# Side-chain swaps in a minibinder against a Flavobacterium XRE family regulator

An isoleucine at the start of a target helix lay in the middle of the binding site, where two helices of the binder reached it. The target was an XRE family transcriptional regulator from Flavobacterium, possibly a single domain of the protein, and the binder was an 88-residue miniprotein.

Target sequence: MMSEEFLKKLGHNISVRAKAKFKTNLEFADACDIDETSIRRILKGKQNFSINIFLKICNALDIKMSELLSELNM

Starting binder sequence: MSEEQKEFLEEFRKDLEESLANADDLKEVIETFAQMFPHQPPFGDEKFLKALAREALKIVKEIREKHKDPENKEAFEKFEAALEEAEQ

Structure prediction before any mutation:
Amino acid sequence: MMSEEFLKKLGHNISVRAKAKFKTNLEFADACDIDETSIRRILKGKQNFSINIFLKICNALDIKMSELLSELNM
Amino acid sequence: MSEEQKEFLEEFRKDLEESLANADDLKEVIETFAQMFPHQPPFGDEKFLKALAREALKIVKEIREKHKDPENKEAFEKFEAALEEAEQ
């Protein structure tokens, strides 16, 4: 899907926001309706993911996809 | 077209359709797809994506017919234009 560097930056930004709102990766994964293993890999930039999954993550974080992407200098 | 390319197009269509069905802001979804298409699997392979841009454009135009709200028109036109340029 994305370059390794892009995926790491995106995963880091998601992680920062997820830690501000949720106590655990499991709680975050439940809020996204995504399995915890996939969430852990996404946060580490180790997993290619669909835009629908990205949308689910952003909805759980109460943020627009465009806002998160703007932070990556895209 | 290779089996890998066919699988990519099937997943692209499904991803776009599901994202539009699940979104509150369809314009944002369309713009995000346009922005991220060059980075799609396999991991930004320009030759792979270029070969698929014509087929992806057909998919986008087909899906656009299901979403004729005027507020989404510009976003679809920009996505289509990006795919047309990628085809070159």

All structures were computer models, and every effect on binding was predicted from them rather than measured.

That isoleucine, I51, belonged to a nonpolar surface that included target F6, F54, M65 and L69. Helix 2 of the starting binder lay across this surface through T32, F33 and M36, with E28 near target K64, M65 and S66. Binder helix 1 presented D15, S19 and N22 to the target segment from S50 to N52. Each variant was made from the best design so far and compared with it. Swaps are always numbered on the binder.

## Helix 2 and its neighbors

The variant F8Y+E28D+F43G was predicted to strengthen binding greatly. Binder E28 had hydrogen-bonded to the backbone of target M65 and S66. The shorter D28 kept those bonds and added another to S66, staying against K64 while giving up its packing with M65. Nearby, binder V29 settled against M65, D25 formed a salt bridge with target K64, and A23 met target L55. Y8 only grazed target M1, and G43 gave up a faint contact with target L7.

Target M65 and S66 begin a helix, where exposed backbone NH groups tend to welcome a carboxylate. Aspartate may have filled that role more snugly, although its share of the gain was not isolated. All three swaps were carried forward.

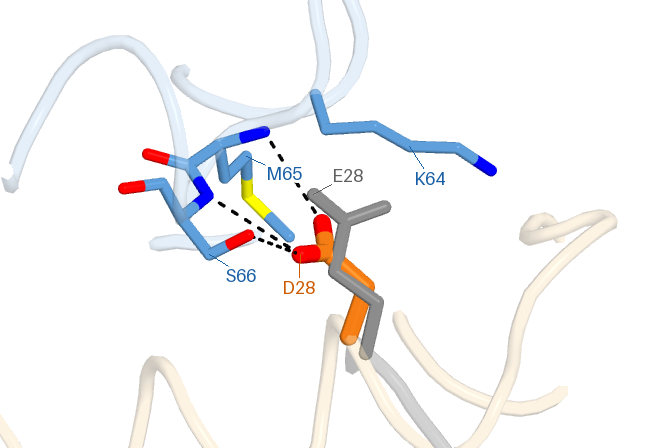
E28D beside target K64, M65 and S66, with the old side chain in gray, the new one in orange and target residues in blue. Only one of the repeated predictions is pictured each time, with dashes for its possible hydrogen bonds; some don't hold up in repeat predictions, and the text doesn't count them.

With V29Y+F33M, the modelled interface deteriorated sharply. Y29 kept the valine's contact with target M65 and also reached I51 and N52, while M33 lay against I51 as the phenylalanine had. Binder D15, however, lost its packing with target S50 and I51 and its hydrogen bond to the I51 backbone. The bulky tyrosine may have gained its contacts at the expense of helix 1, though the methionine could also have contributed.

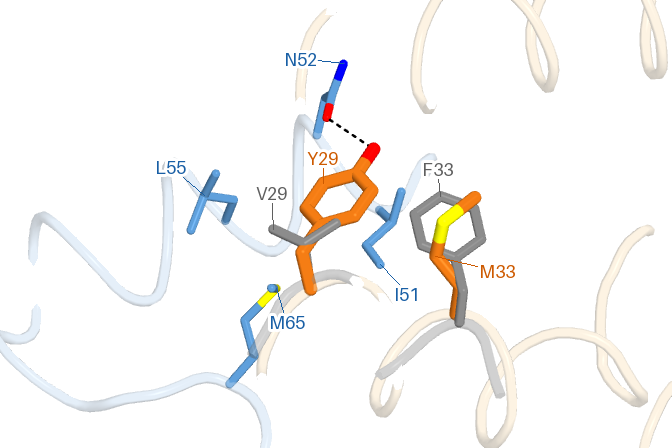
V29Y+F33M with target I51, N52, L55 and M65.

T32F alone was a far poorer predicted binder. Binder T32 had nestled among target I51, F54, M65 and L69, and with phenylalanine there the complex could not be modelled with confidence. A nonpolar ring might seem suited to such surroundings, but the space was probably too tight for anything so large.

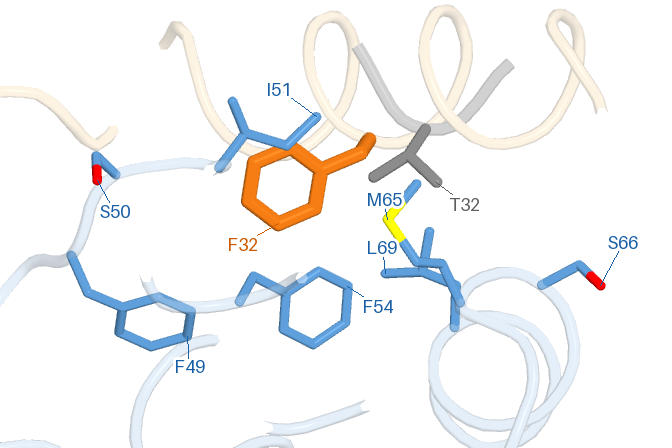
T32F amid target I51, F54, M65, L69 and neighboring residues.

The predicted effect of S19N+D25Q+F33A was strongly negative. Binder S19 had bonded to the backbone of target N52, and N19 still bonded to that residue but no longer to its backbone. Neutral Q25 traded the salt bridge with target K64 for contact with L55, and A33 scarcely reached I51. Binder D15 and E18 made new hydrogen bonds to N52, while N22 lost its own. Lost charge pairing, thinner nonpolar cover and rearranged hydrogen bonds were all plausible causes.

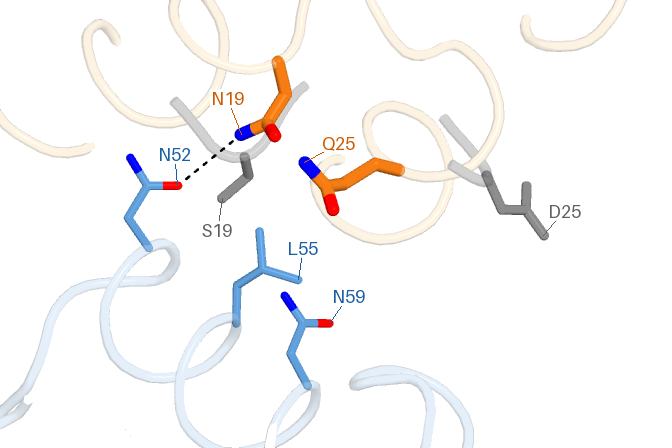
S19N+D25Q near target N52, L55 and N59, with the old binder laid onto the new pose.

N22A+V29I was also expected to hurt badly. Alanine could not make the hydrogen bond from binder N22 to target N52 and merely brushed L55. I29 kept the contact with target M65 and extended to L55, which binder A23 no longer touched. The extra nonpolar reach may have been poor compensation for the polar bond, or may itself have crowded the interface.

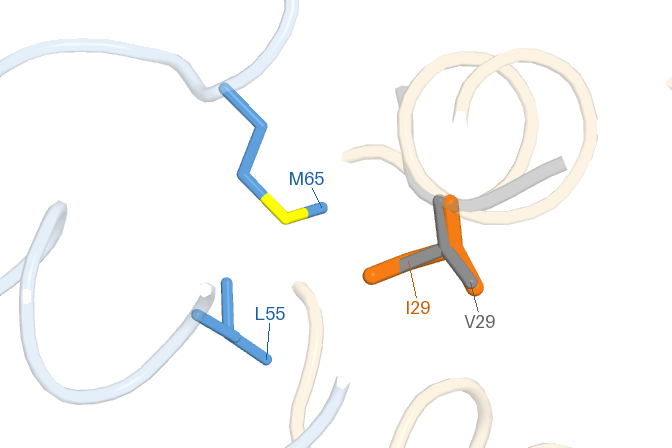
V29I beside target L55 and M65.

Q35M improved the modelled interface. The binder's glutamine had rested against target L69, and methionine held that contact while adding S66. Binder P42 lost a contact with target M1. A flexible, nonpolar side chain probably suited the leucine better than an amide, which prefers water or a hydrogen-bonding partner. M35 was retained in the best design so far.

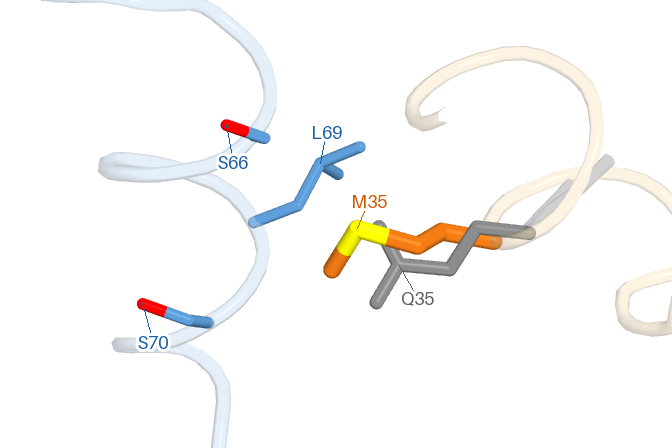
Q35M beside target S66, L69 and S70.

## The two target helix starts

D15N+D28Q was predicted to weaken binding severely. Binder D15 had hydrogen-bonded to the backbone of target I51 and N52, much as D28 did at M65 and S66. With both carboxylates replaced by neutral amides, no reliable binding arrangement emerged. Each aspartate faced the start of a target helix, where negative charge is generally favorable, so the pair may have served as anchors. This variant could not show which mattered more.

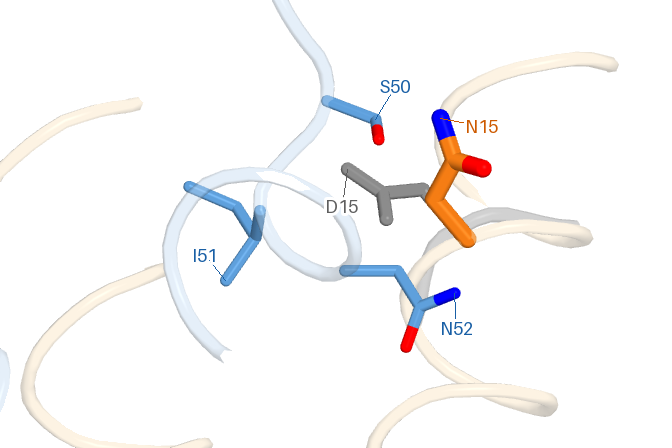
D15N near target S50, I51 and N52, with the variant laid onto the earlier design's pose.

D15V+E18Q+A23L gave a poorer predicted binder. V15 touched target I51 and N52, but its side chain could not hydrogen-bond to their backbone. Position 18 exchanged a faint contact with N52 for an equally faint one with L55, and L23 lost the alanine's contact with L55. The binder moved on the target, and its S19 and N22 both lost their bonds to N52. New contacts, including binder E11 with target S50, apparently did not replace this polar network.

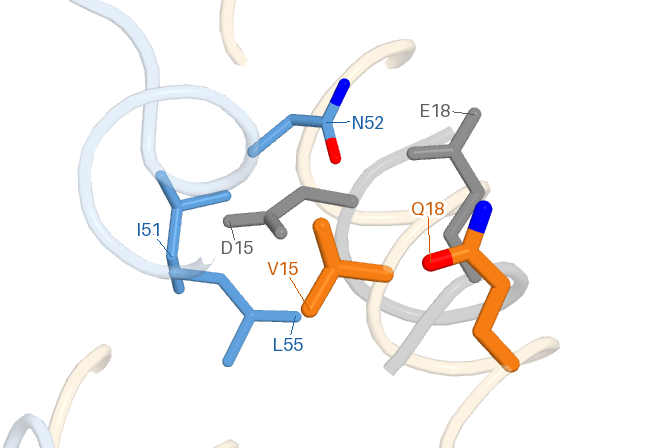
D15V+E18Q near target I51, N52 and L55, with the old binder laid onto the new pose.

For D15A+A23Y, the predicted effect was negative and large. A15 made no lasting contact with the target. Y23 lay against target L55 and hydrogen-bonded to N52, but binder S19 and N22 again lost their bonds to that residue, and binder M36 left target F6. The result fitted an anchoring role for D15, although the much larger residue at position 23 was another possible cause.

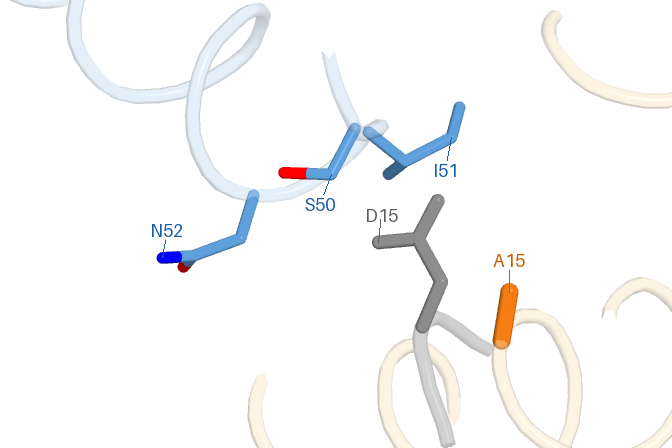
D15A beside target S50, I51 and N52.

## The binder's C terminus and helix 2

Q88S left predicted binding essentially unchanged. Neither glutamine nor serine at the binder's C terminus made sustained contact with the target, so there was little to gain or lose. The swap was not kept.

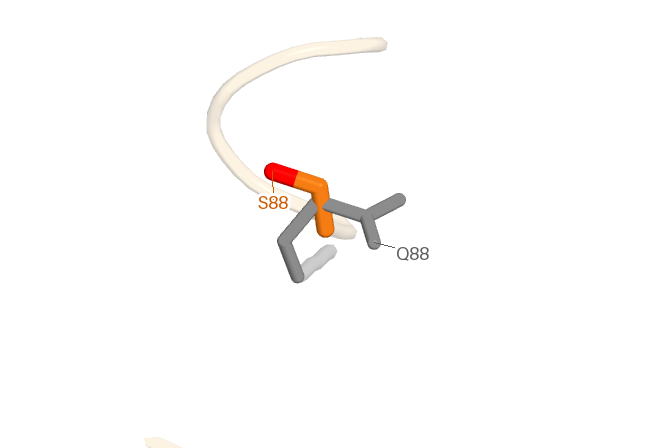
Q88S, with no target residue close enough to be drawn.

The modelled interface deteriorated markedly with D28E+P41L. Glutamate kept the bonds to the backbone of target M65 and S66 and regained packing with M65, but lacked the aspartate's additional bond to S66. L41 formed a backbone-to-backbone hydrogen bond with target M1, which proline had hardly touched. Further along helix 2 from position 28, binder T32 lost target L69 and M35 lost S66. Together with the first variant, this suggested that the shorter acid seated the helix better, though neither comparison changed position 28 alone.

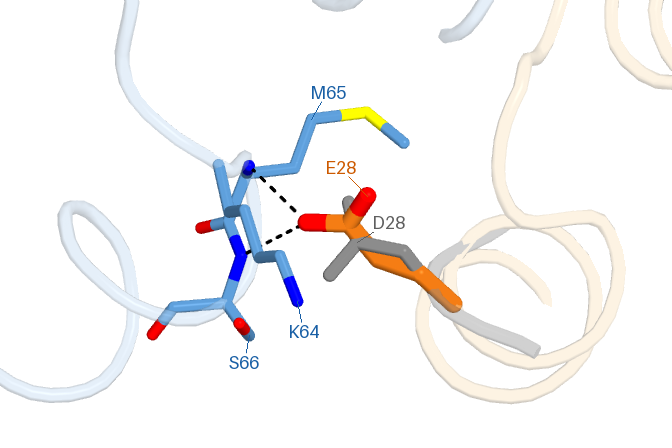
D28E beside target K64, M65 and S66.

F33H had no appreciable predicted effect. Histidine lay against target I51 as phenylalanine had, although binder S19 lost its bond to the N52 backbone. The position apparently tolerated a more polar ring of similar or smaller size. F33 stayed in the best design so far.

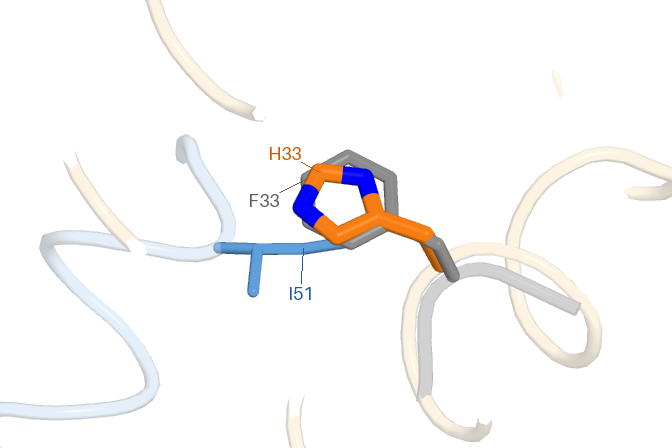
F33H beside target I51.

F33W was expected to hurt considerably. Tryptophan also contacted target I51, but binder D15 lost its packing with S50 and I51 and its bond to the I51 backbone, the same losses seen with V29Y+F33M. Since histidine had been tolerated, the likely problem was the size of the fused ring, which may have disturbed the fit of both binder helices around I51.

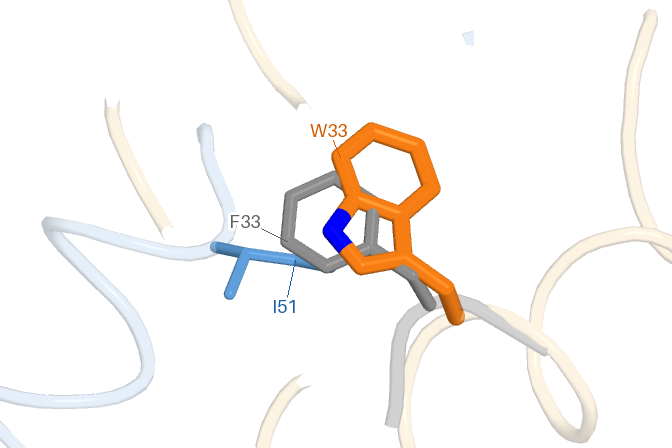
F33W beside target I51.

## The edges of the site

P42A was neutral in its predicted effect. Proline, in the binder loop after helix 2, had touched target S3, whereas alanine had no persistent partner. That peripheral contact seemed to contribute little, and the swap was not carried forward.

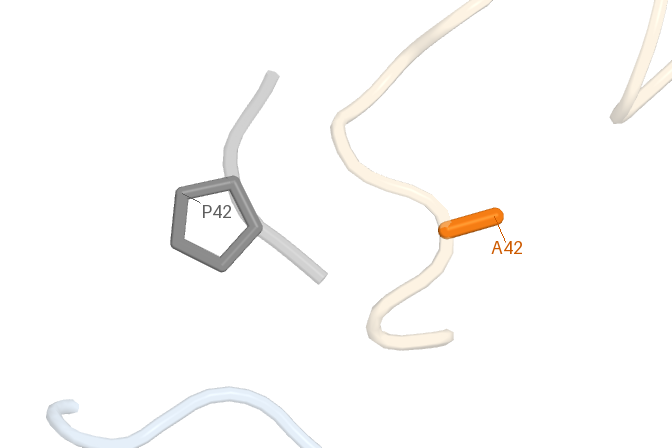
P42A, with the old binder laid onto the new pose and no target residue close enough to be drawn.

N22L+E31A was predicted to weaken binding. L22 exchanged the hydrogen bond to target N52 for packing with L55, and binder A23 lost its own contact with L55. A31 no longer reached target S66 as the glutamate had. As with N22A+V29I, a nonpolar residue at position 22 accompanied a decline, hinting that the bond to N52 was useful, though neither variant tested it alone.

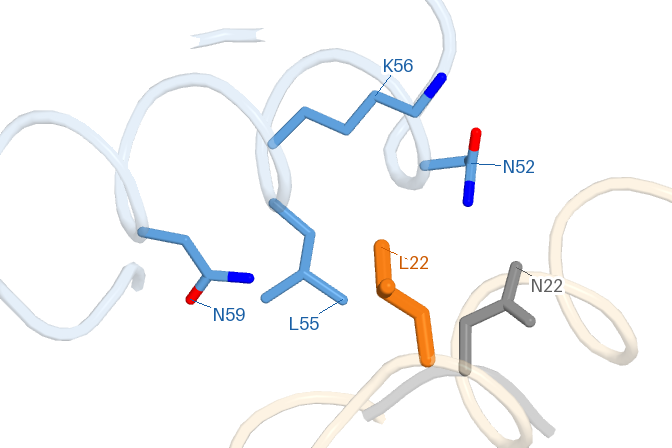
N22L near target N52, L55, K56 and N59.

M35D+H39W+Q40N made the modelled interface deteriorate. D35 lost the methionine's contacts with target S66 and L69. Binder H39 had lain against target F6 and M74 and shared a backbone hydrogen bond with S3. W39 instead met M2, S50 and I51 and bonded to the F49 backbone, while N40 contacted target N48 in place of M1 and M2. Binder T32 also lost target I51 and F54. The new contacts at the end of helix 2 thus seemed to come at the cost of its central packing.

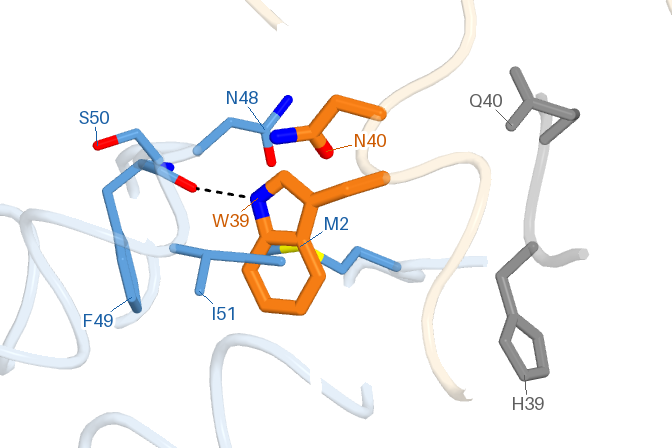
H39W+Q40N near target M2, N48, F49, S50 and I51, with the old binder laid onto the new pose.

The predicted effect of A23I was negative. Isoleucine touched target L55 just as alanine had, but binder D15 and S19 lost their bonds to the backbone of target N52, and D15 also left S50. The branched side chain may have pushed helix 1 out of position. Leucine and tyrosine here had likewise accompanied lost bonds to N52, albeit alongside swaps at D15.

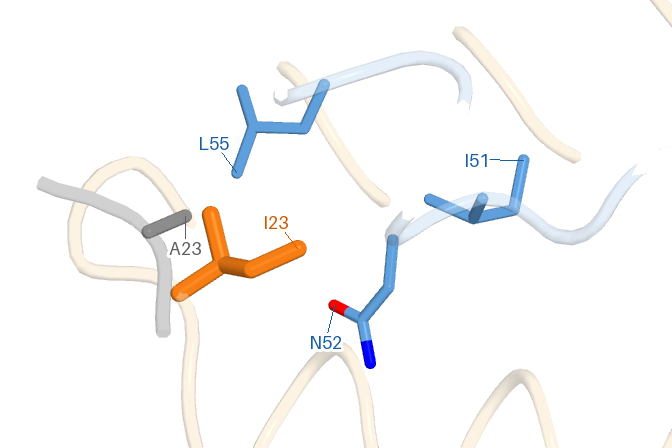
A23I near target I51, N52 and L55.

P41T+P42E was expected to help. Position 41 remained only marginally in contact with target M1, while E42 formed a hydrogen bond to target S3, which the proline had simply rested against. Because P42A had been neutral, removing that proline was probably insufficient by itself. The new bond was a plausible source of the gain, but greater backbone freedom at position 41 could also have contributed. Both swaps were carried forward.

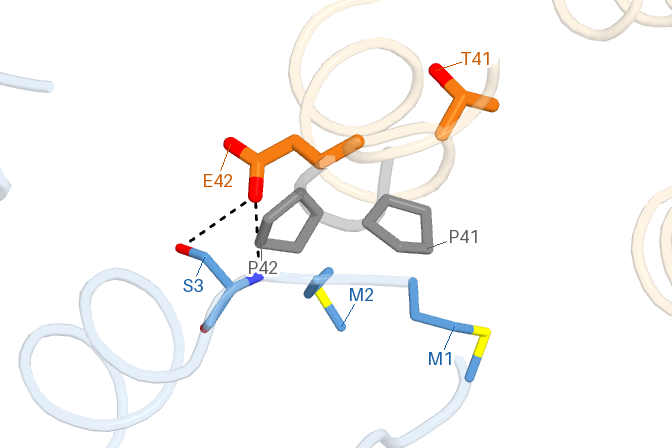
P41T+P42E near target M1, M2 and S3, with the old binder laid onto the new pose.

S19P produced a much poorer predicted binder. Proline lacked the serine's hydrogen bond to the backbone of target N52 and only skimmed I51. Binder D15 lost its bonds to the I51 and N52 backbone, and N22 lost its bond to N52. Since F33H had shed the S19 bond without evident cost, the penalty probably came from proline distorting helix 1 and displacing the neighboring polar groups.

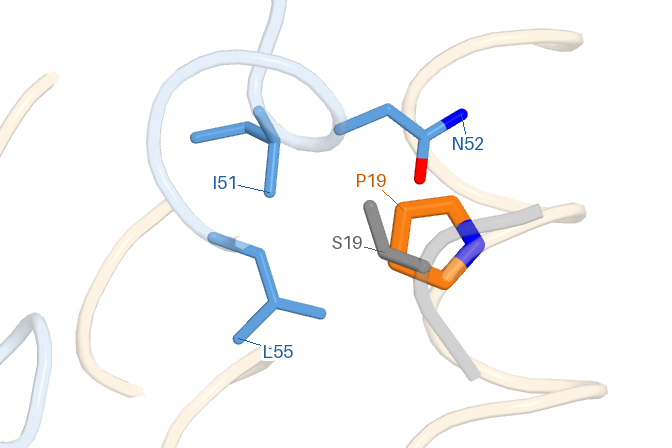
S19P near target I51, N52 and L55.

## The whole interface

The best design overall carried F8Y+E28D+Q35M+P41T+P42E+F43G. It was a far better predicted binder than the starting design, and its interface was modelled with confidence.

Final binder sequence: MSEEQKEYLEEFRKDLEESLANADDLKDVIETFAMMFPHQTEGGDEKFLKALAREALKIVKEIREKHKDPENKEAFEKFEAALEEAEQ

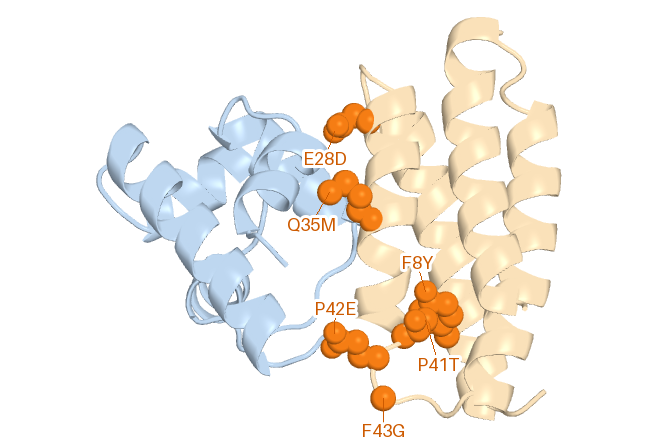
The final complex, with the target in pale blue, the binder in pale orange and side chains that differ from the start as orange spheres.

The predictions favored a binder with an aspartate at each of two target helix starts: D15 at I51 and N52, and D28 at M65 and S66. Binder S19 and N22 added hydrogen bonds to target N52, and D25 paired with target K64. Support for most of these polar positions came from combined swaps, so their individual contributions remained uncertain.

Between the aspartates, the models favored close, moderately sized packing: a compact T32 against target I51, F54 and M65, a single ring at position 33 against I51, and a small A23 against L55. Methionine was preferred to glutamine at position 35, beside target L69, and the unvaried M36 covered target M2, F6, I51 and L69. At the edge, the T41 and E42 pair was favored, with the glutamate bonding to target S3.

The predictions argued against bulkier side chains at binder positions 23, 32 and 33, proline at position 19 and, less directly, loss of either aspartate. New contacts were generally a poor trade when they came with the loss of helix 1's hydrogen bonds to target I51 and N52.